User: What is the target?

Reply: It is a hydrogenase maturation protease from Rhodospirillales, or possibly one domain of it.

User: Here are the sequences, the second being a 65-residue minibinder.

Target: MKYLLIGYGNPLRSDDGVGCHVAGEFVDDAPALMGAASADVHVVSVGELAPELAEPVAQSERVVVVNASYGELPGEFTVRRVEPASEADGPASYVYDPATLAAWARGTDGKAPEILVVAVGAANCAFGQGLSPDVAEAVPSVLEKIAALFLSD

Starting design: PPPRRYRVTPIPLSDDITPTELSIQERSLSRGDYDPPDGGPYEFDLVRVWRNKKLPIRVRLTPEP

Predicted complex (target, then binder):
Amino acid sequence: MKYLLIGYGNPLRSDDGVGCHVAGEFVDDAPALMGAASADVHVVSVGELAPELAEPVAQSERVVVVNASYGELPGEFTVRRVEPASEADGPASYVYDPATLAAWARGTDGKAPEILVVAVGAANCAFGQGLSPDVAEAVPSVLEKIAALFLSD
Amino acid sequence: PPPRRYRVTPIPLSDDITPTELSIQERSLSRGDYDPPDGGPYEFDLVRVWRNKKLPIRVRLTPEP
């Protein structure tokens, strides 16, 4: 599909589940957020960015990854574009970053999709389900940002 | 003490969840670090998303040695 949304994180660690929560909301809300373009969106939720995502990433023109940030204030979020990691000596066996995922998805022609990361500031990552108030309040704005990122050309 | 590893056992809560879909969820969730306040076991109901399909599952966490 043209667009891929990856909700990434641990839904049993409170705000670390924000990416997965957003993925669940977005799959329901995509028609309202994007209209007919919602037919071009593929949504997954995962606990880790692992090599099995390389194929769906490679089939996409634009990928948005949503996860928790521990560098932002709770409920604030940032958007950053990610370049594919170098093919020579990428990060060791720890393969949980978007740049490595982009490199794995790169086709034989060297082409990779555009990868954007929406990082949502976490307040609490203790064991348990549920988002803290500030993170939960941000979810509607995060959903609208994701739709805008897919629709922008 | 080092973090305890957990066996993750997904149980489908819908009859349209395929064994392949369930296996993908098991593998994804097994990579998680859970850090519960005691040794468990725990059960939680989650809704996962794979290929635009919502997958309601029950996840059982049992501690591994």
């Amino acid at each position: 599909m043209k667009y891929l949304l990856i909700g990434y994180g641990n839904p049993l660690r409170s705000d670390d589940g924000v990416g997965c929560h957003v993925a669940g909301e977005f799959v329901d809300d995509a028609p309202a957020l994007m209209g007919a373009a919602s037919a071009d969106v593929h949504v997954v939720s995962v606990g880790e960015l692992a090599p099995e995502l390389a194929e769906p990433v490679a089939q996409s023109e634009r990928v948005v990854v949503v996860n928790a940030s521990y560098g932002e204030l709770p409920g604030e979020f940032t958007v950053r574009r990610v370049e594919p990691a170098s093919e020579a000596d990428g990060p060791a066996s720890y393969v949980y970053d978007p740049a490595t995922l982009a490199a794995w998805a790169r086709g034989t022609d060297g082409k990779a999709p555009e990868i954007l990361v929406v990082a949502v500031g976490a307040a609490n990552c203790a064991f348990g389900q549920g988002l803290s108030p500030d993170v939960a309040e941000a979810v509607p704005s995060v959903l609208e940002k994701i739709a805008a990122l897919f629709l922008s050309d | 003490p080092p973090p305890r590893r957990y066996r993750v056992t997904p149980i489908p809560l819908s009859d349209d969840i395929t064994p392949t879909e369930l296996s993908i969820q098991e593998r994804s969730l097994s990579r998680g670090d859970y850090d519960p306040p005691d040794g468990g076991p725990y059960e939680f109901d989650l809704v996962r998303v794979w290929r635009n399909k919502k997958l309601p599952i029950r996840v059982r966490l049992t501690p591994e040695p």

Where does the binder sit?

Reply: It lies along the target strand from V41 to V46, and also meets the N10 to R13 loop, the loop carrying F127 and Q129, and helical residues such as D28 and E52. All structures and effects described here come from computational prediction, so real binding may differ.

User: The first trial combines R27E and D33E. Binder R27, in the helix, has no steady target contact, while loop residue D33 hydrogen bonds through its backbone to target N10 and R13. What happens?

Reply: The pair is predicted to be neutral, so the starting design stays. E27 makes no steady contact either, and E33 keeps the N10 bond but loses the one to R13. Keeping an acidic residue at 33 may limit the disturbance.

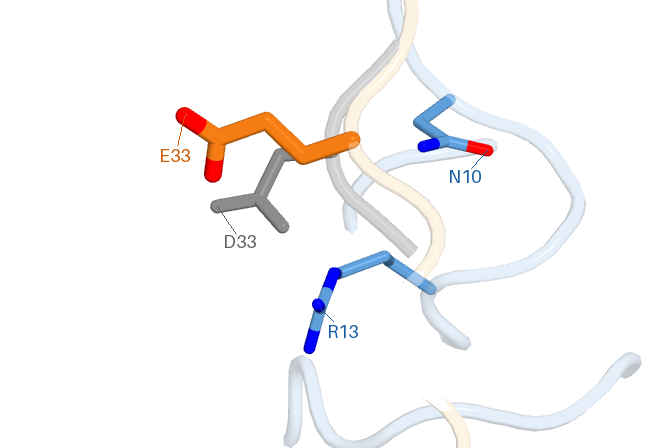
D33E beside target N10 and R13, with the old side chain in gray, the new one in orange and target residues in blue. In every panel, a dashed line is a polar contact in that particular model; a bond that most other predictions lack is treated as absent in the text.

User: What about K54Q? This lysine, in the binder's third strand, rests against target G24 and V27, hydrogen bonds to the G24 backbone and forms a salt bridge with D28.

Reply: Predicted affinity hardly moves, and the mutation is not kept. Glutamine hydrogen bonds to both the G24 backbone and D28, which may make up for the missing charge.

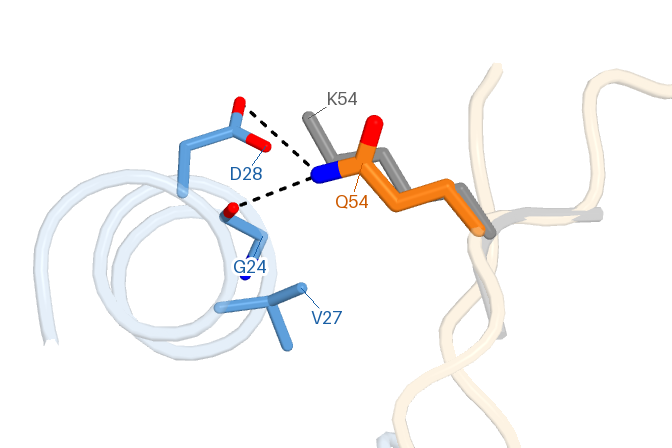
K54Q with target G24, V27 and D28.

User: And K54F, replacing that same lysine with an aromatic ring?

Reply: This too is predicted to be neutral, and lysine stays. The ring lies against target G24, V27 and D28 without polar bonds, suggesting that the salt bridge is dispensable here.

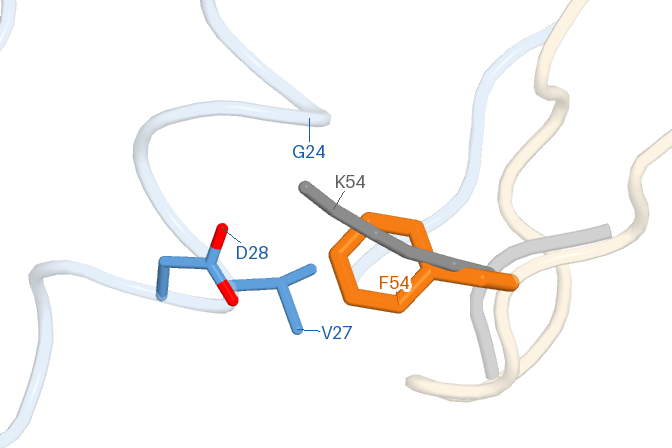
K54F with target G24, V27 and D28.

User: Next come R31Y and D45Y. Binder R31, in the helix, touches target E48 and A50 and pairs with E52. D45, in the second strand, bonds through its backbone to target Q129.

Reply: Together they are predicted to destabilize the complex severely, and both are dropped. The variant cannot be placed reliably on the target. Losing a positive charge beside two glutamates could matter, as could the added bulk, but the mutations cannot be separated.

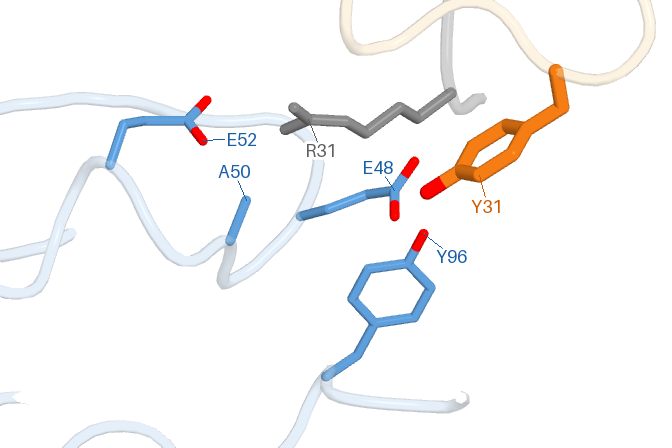
R31Y, superimposed on the earlier complex, near target E48, A50, E52 and Y96.

User: How does R51L fare? This binder loop arginine contacts target H42 and shares a backbone hydrogen bond with V43.

Reply: Predicted affinity rises sharply, making this the best design so far. Leucine keeps both interactions and adds target V44. Binder N52 also reaches target V27, while K54 leaves G24. A compact nonpolar side chain probably suits the valine-rich strand better than a long, charged one.

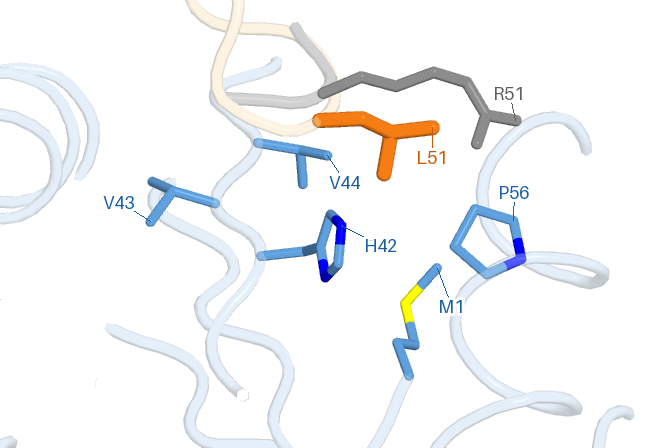
R51L with target H42, V43, V44 and P56.

User: With L51 in place, what does L46Y do? Binder L46, in the second strand, sits against target P11.

Reply: The calculation strongly disfavors it, so leucine stays. No dependable bound arrangement emerges. The larger ring may be hard to accommodate in this particular design, though there are no new contacts to confirm that.

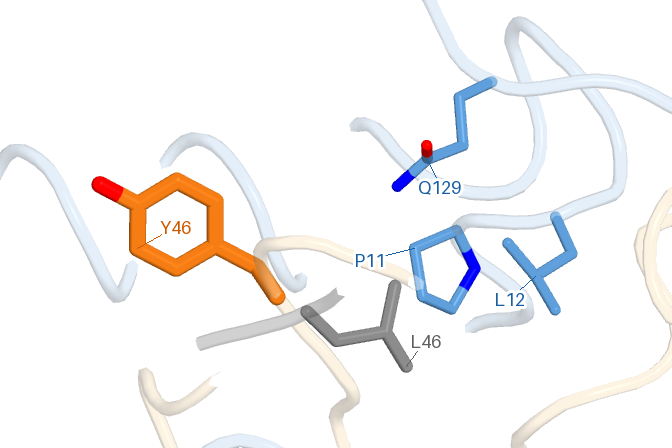
L46Y, superimposed on the earlier complex, near target P11, L12 and Q129.

User: Then D35G with N52S, both in binder loops? D35 only grazes target R13 and F127. N52 touches target V27 and H42 and hydrogen bonds to the backbones of V41 and V43.

Reply: This variant is expected to be a much weaker binder and is set aside. Its position on the target is uncertain. Serine may be too short to reproduce asparagine's bonds, or glycine may loosen its loop.

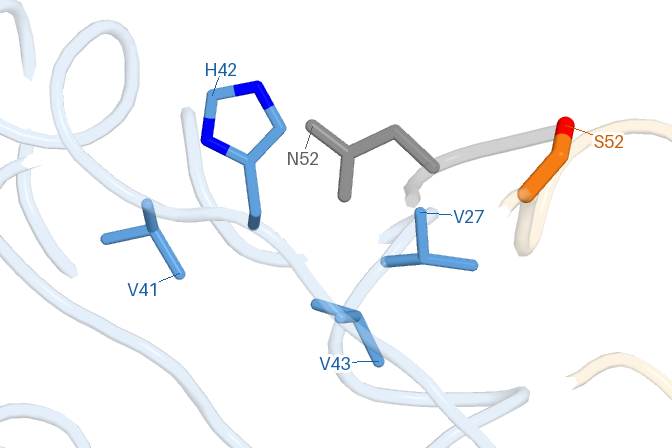
N52S, superimposed on the earlier complex, near target V27, V41, H42 and V43.

User: Consider L46F with L61W. Binder L46 touches target P11, and L61, in the third strand, touches target F127.

Reply: The combination is predicted to be deleterious and is not kept. F46 meets target P11 and L12, while W61 trades F127 for L12. Binder Y34 also loses F127, and D33 loses R13, despite gains near target E52 and S45. The two larger rings may rearrange the cluster around F127.

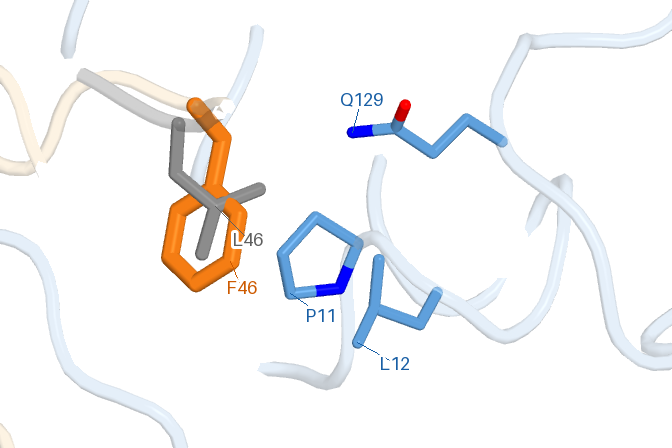
L46F with target P11, L12 and Q129.

User: What about Y34L? This binder loop tyrosine lies against target N10, L12 and F127.

Reply: Predicted affinity falls, so tyrosine stays. Leucine retains only L12, and the salt bridge from binder D33 to target R13 disappears. A broad ring seems better able to span the two target loops.

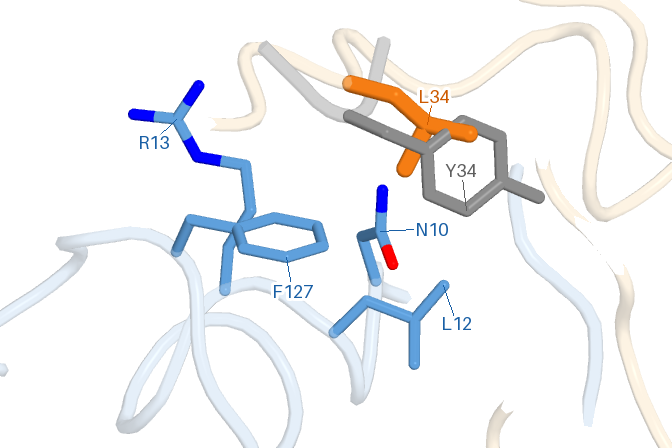
Y34L with target N10, L12, R13 and F127.

User: The next trial pairs R31N with W50Y. Binder R31 now forms salt bridges with target E48 and E52. W50, in the second strand, covers target V44, E52 and L53.

Reply: The pair is disfavored by the calculation and discarded. N31 has no steady contact, and Y50 keeps only V44. Binder R27 picks up target E52, but D33 loses its links to N10 and R13. Both replacements are smaller, and the reduced reach of either could be responsible.

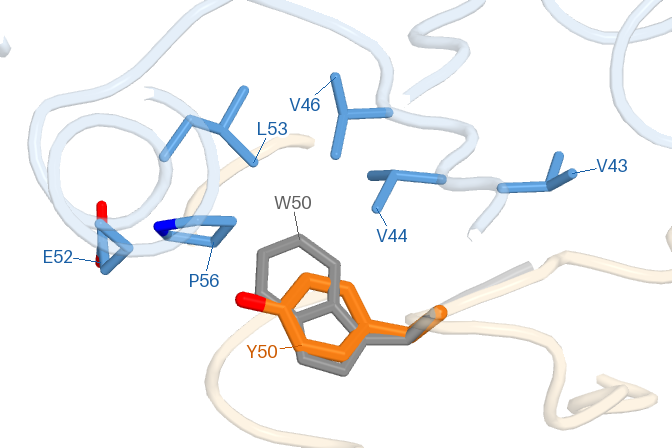
W50Y with target V43, V44, V46, E52, L53 and P56.

User: And V49E? This valine in the binder's second strand nestles against target V27, V43 and V44, and its backbone hydrogen bonds to S45.

Reply: It is predicted to destabilize the complex greatly, so valine stays. Glutamate keeps V27 and the backbone pairing with S45 but loses V43 and V44. Farther away, binder R31 and D33 lose their salt bridges to target E52 and R13. Placing a charge among nonpolar side chains is the likely cost.

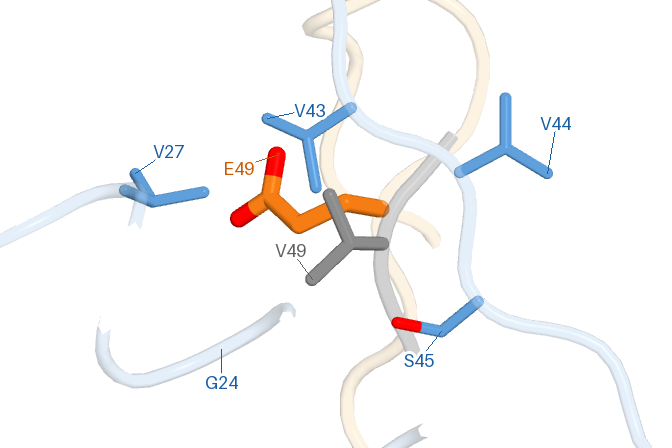
V49E with target V27, V43, V44 and S45.

User: What does P36H do? This binder loop proline leans on target F127.

Reply: The variant is expected to be a weaker binder, and proline is retained. Histidine still touches F127, but binder Y34 and F44 no longer do, and Y34 also leaves target N10. Proline's rigidity may help hold these neighbors in position.

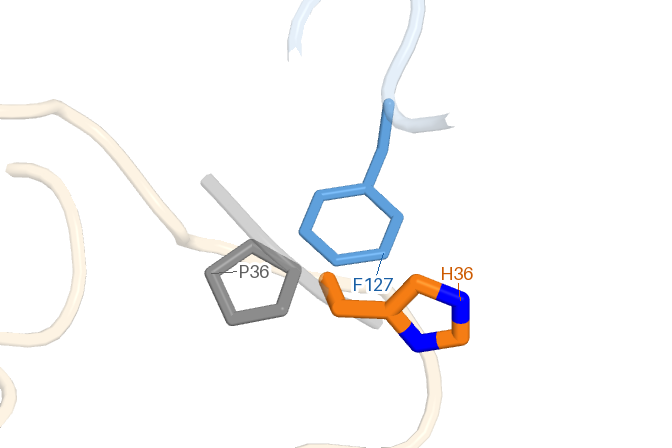
P36H with target F127.

User: Now G32H with F44Y. Binder G32, in the loop after the helix, just brushes target N10. F44, in the second strand, contacts target L12, F127 and Q129.

Reply: Predicted affinity falls steeply, and neither is kept. The prediction offers no trustworthy placement. The added hydroxyl may be unwelcome beside L12 and F127, or histidine may fit poorly at 32.

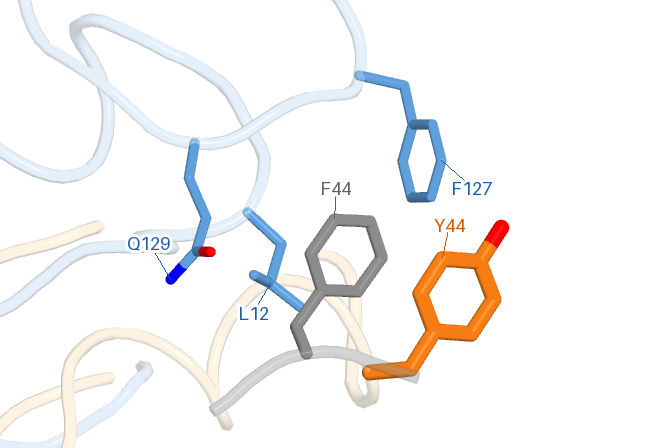
F44Y, superimposed on the earlier complex, near target L12, F127 and Q129.

User: How about D35E with K54G? Binder D35 has only glancing contact with target R13 and F127, and K54 forms a salt bridge with target D28.

Reply: These are predicted to be highly deleterious and are dropped, with the bound arrangement left unresolved. Glutamine and phenylalanine were tolerated at 54, so glycine weakening the strand is more plausible than lost charge alone. However, both variants that alter D35 fare badly, so that position may matter too.

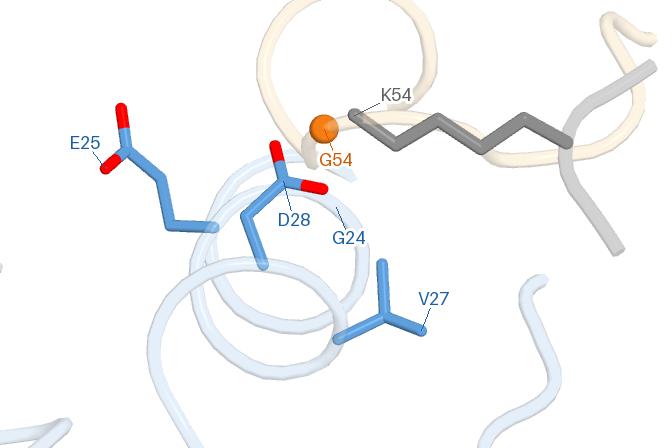
K54G, superimposed on the earlier complex, near target G24, E25, V27 and D28.

User: Next are G32L and R48L. Binder G32 skims target N10, and R48, in the second strand, lies against target V46.

Reply: The pair is predicted to stabilize the complex, and joins L51 in the best design so far. L32 contacts target N10 and G47, while L48 meets C20 instead of V46. In the binder helix, Q25 bonds to the target S45 backbone, I24 touches E52, and R27 takes over the E52 salt bridge from R31. Binder D33 loses its salt bridge to R13. Added nonpolar contact probably helps, though neither leucine can be credited alone.

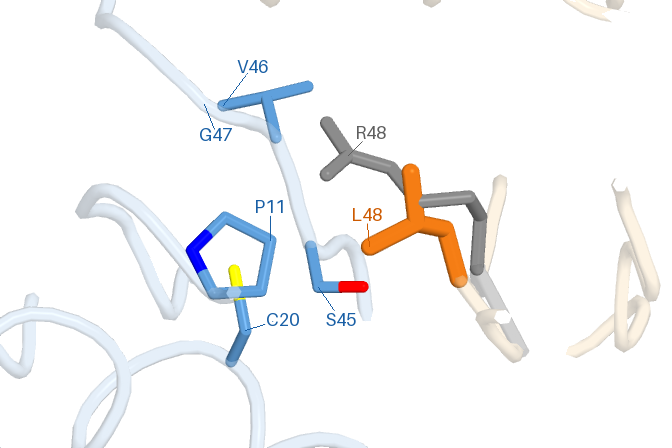
R48L with target P11, C20, S45, V46 and G47.

User: On that design, what about T20A? This binder helix threonine has no steady target contact.

Reply: The calculation shows no real preference, and threonine stays. Alanine makes no steady contact either, as expected for a position away from the interface.

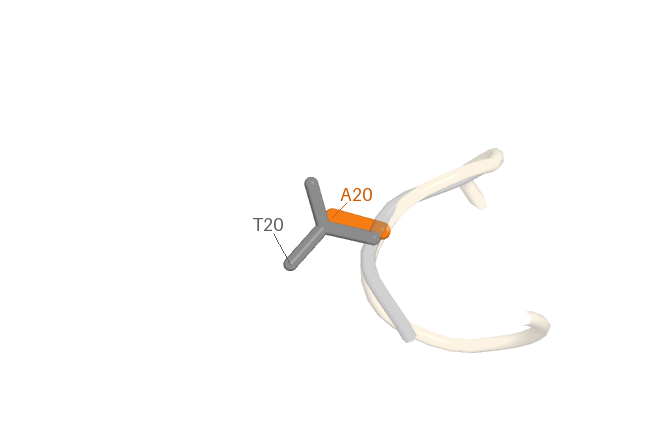
T20A, with no target residue near enough to show.

User: What does L46Y do now that L32 and L48 are present? Binder L46 currently touches target P11 and L12.

Reply: This time it is predicted to be neutral, and leucine is kept. Tyrosine holds both contacts. Binder S28 gains a backbone bond to target E48 and L48 reaches S45, while binder L29, Y34 and Y42 lose target P11, N10 and F127, respectively. The contacts do not explain the contrast with the earlier trial, but the revised interface may better absorb the change.

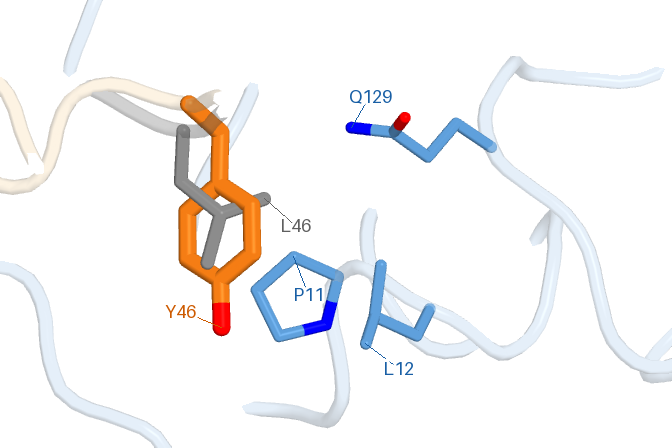
L46Y with target P11, L12 and Q129.

User: And S14A, at a binder loop serine with no steady target contact?

Reply: Predicted affinity is essentially unchanged, so serine stays. Alanine also stays clear of the target. A salt bridge appears between binder D35 and target R13, without evident benefit.

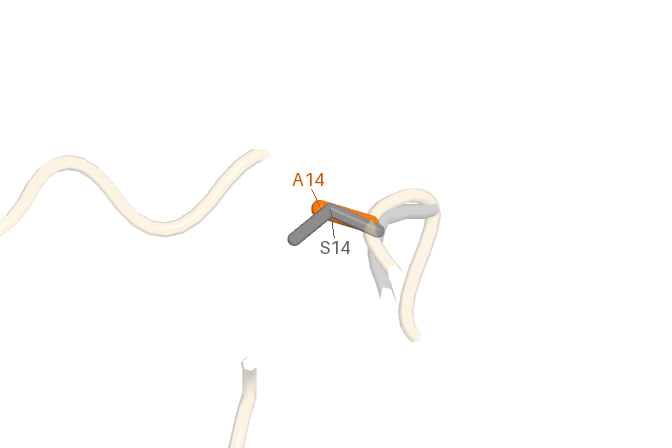
S14A, with no target residue near enough to show.

User: Which design is best overall?

Reply: The one carrying G32L, R48L and R51L. Its interface is predicted with confidence, and it is expected to be a much stronger binder than the starting design.

Final design: PPPRRYRVTPIPLSDDITPTELSIQERSLSRLDYDPPDGGPYEFDLVLVWLNKKLPIRVRLTPEP

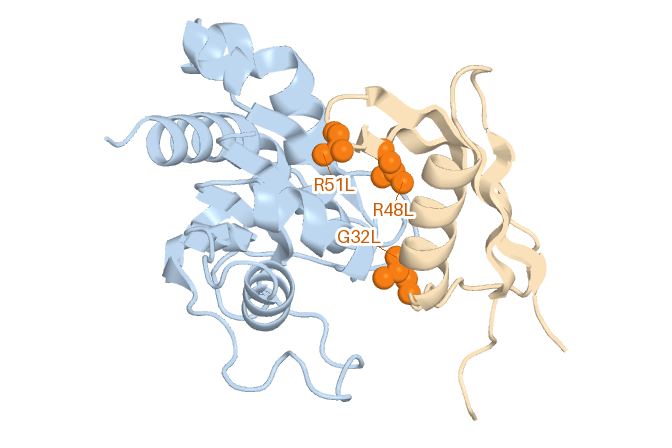
The whole final complex, with the target in pale blue, the binder in pale orange and the side chains that differ from the start as orange spheres.

User: What does this target want from a binder?

Reply: The predictions favor backbone pairing with target V43 and S45, surrounded by nonpolar side chains. The clearest cases are valine at binder position 49 and leucine at 51. W50 covers target V44 and L53, N52 bonds to the strand's backbone, and leucines at 32 and 48 are favored as a pair.

Around target L12 and F127, the calculations prefer the existing cluster of binder Y34, P36, F44 and L61, with an aromatic ring at 34 and proline at 36. Leucine is the safest choice at 46, where tolerance of tyrosine depends on the rest of the design. A binder arginine stays paired with target E52, although its position can shift. Position 54 accepts glutamine or phenylalanine in the starting design, and alanine makes little difference at 14 or 20.

The predictions argue against a negative charge at 49, a long charged residue at 51, leucine at 34 and histidine at 36. Changes at binder 31, 35, 44, 45, 50, 52 and 61, and glycine at 54, also call for caution, though each was disfavored only alongside another mutation.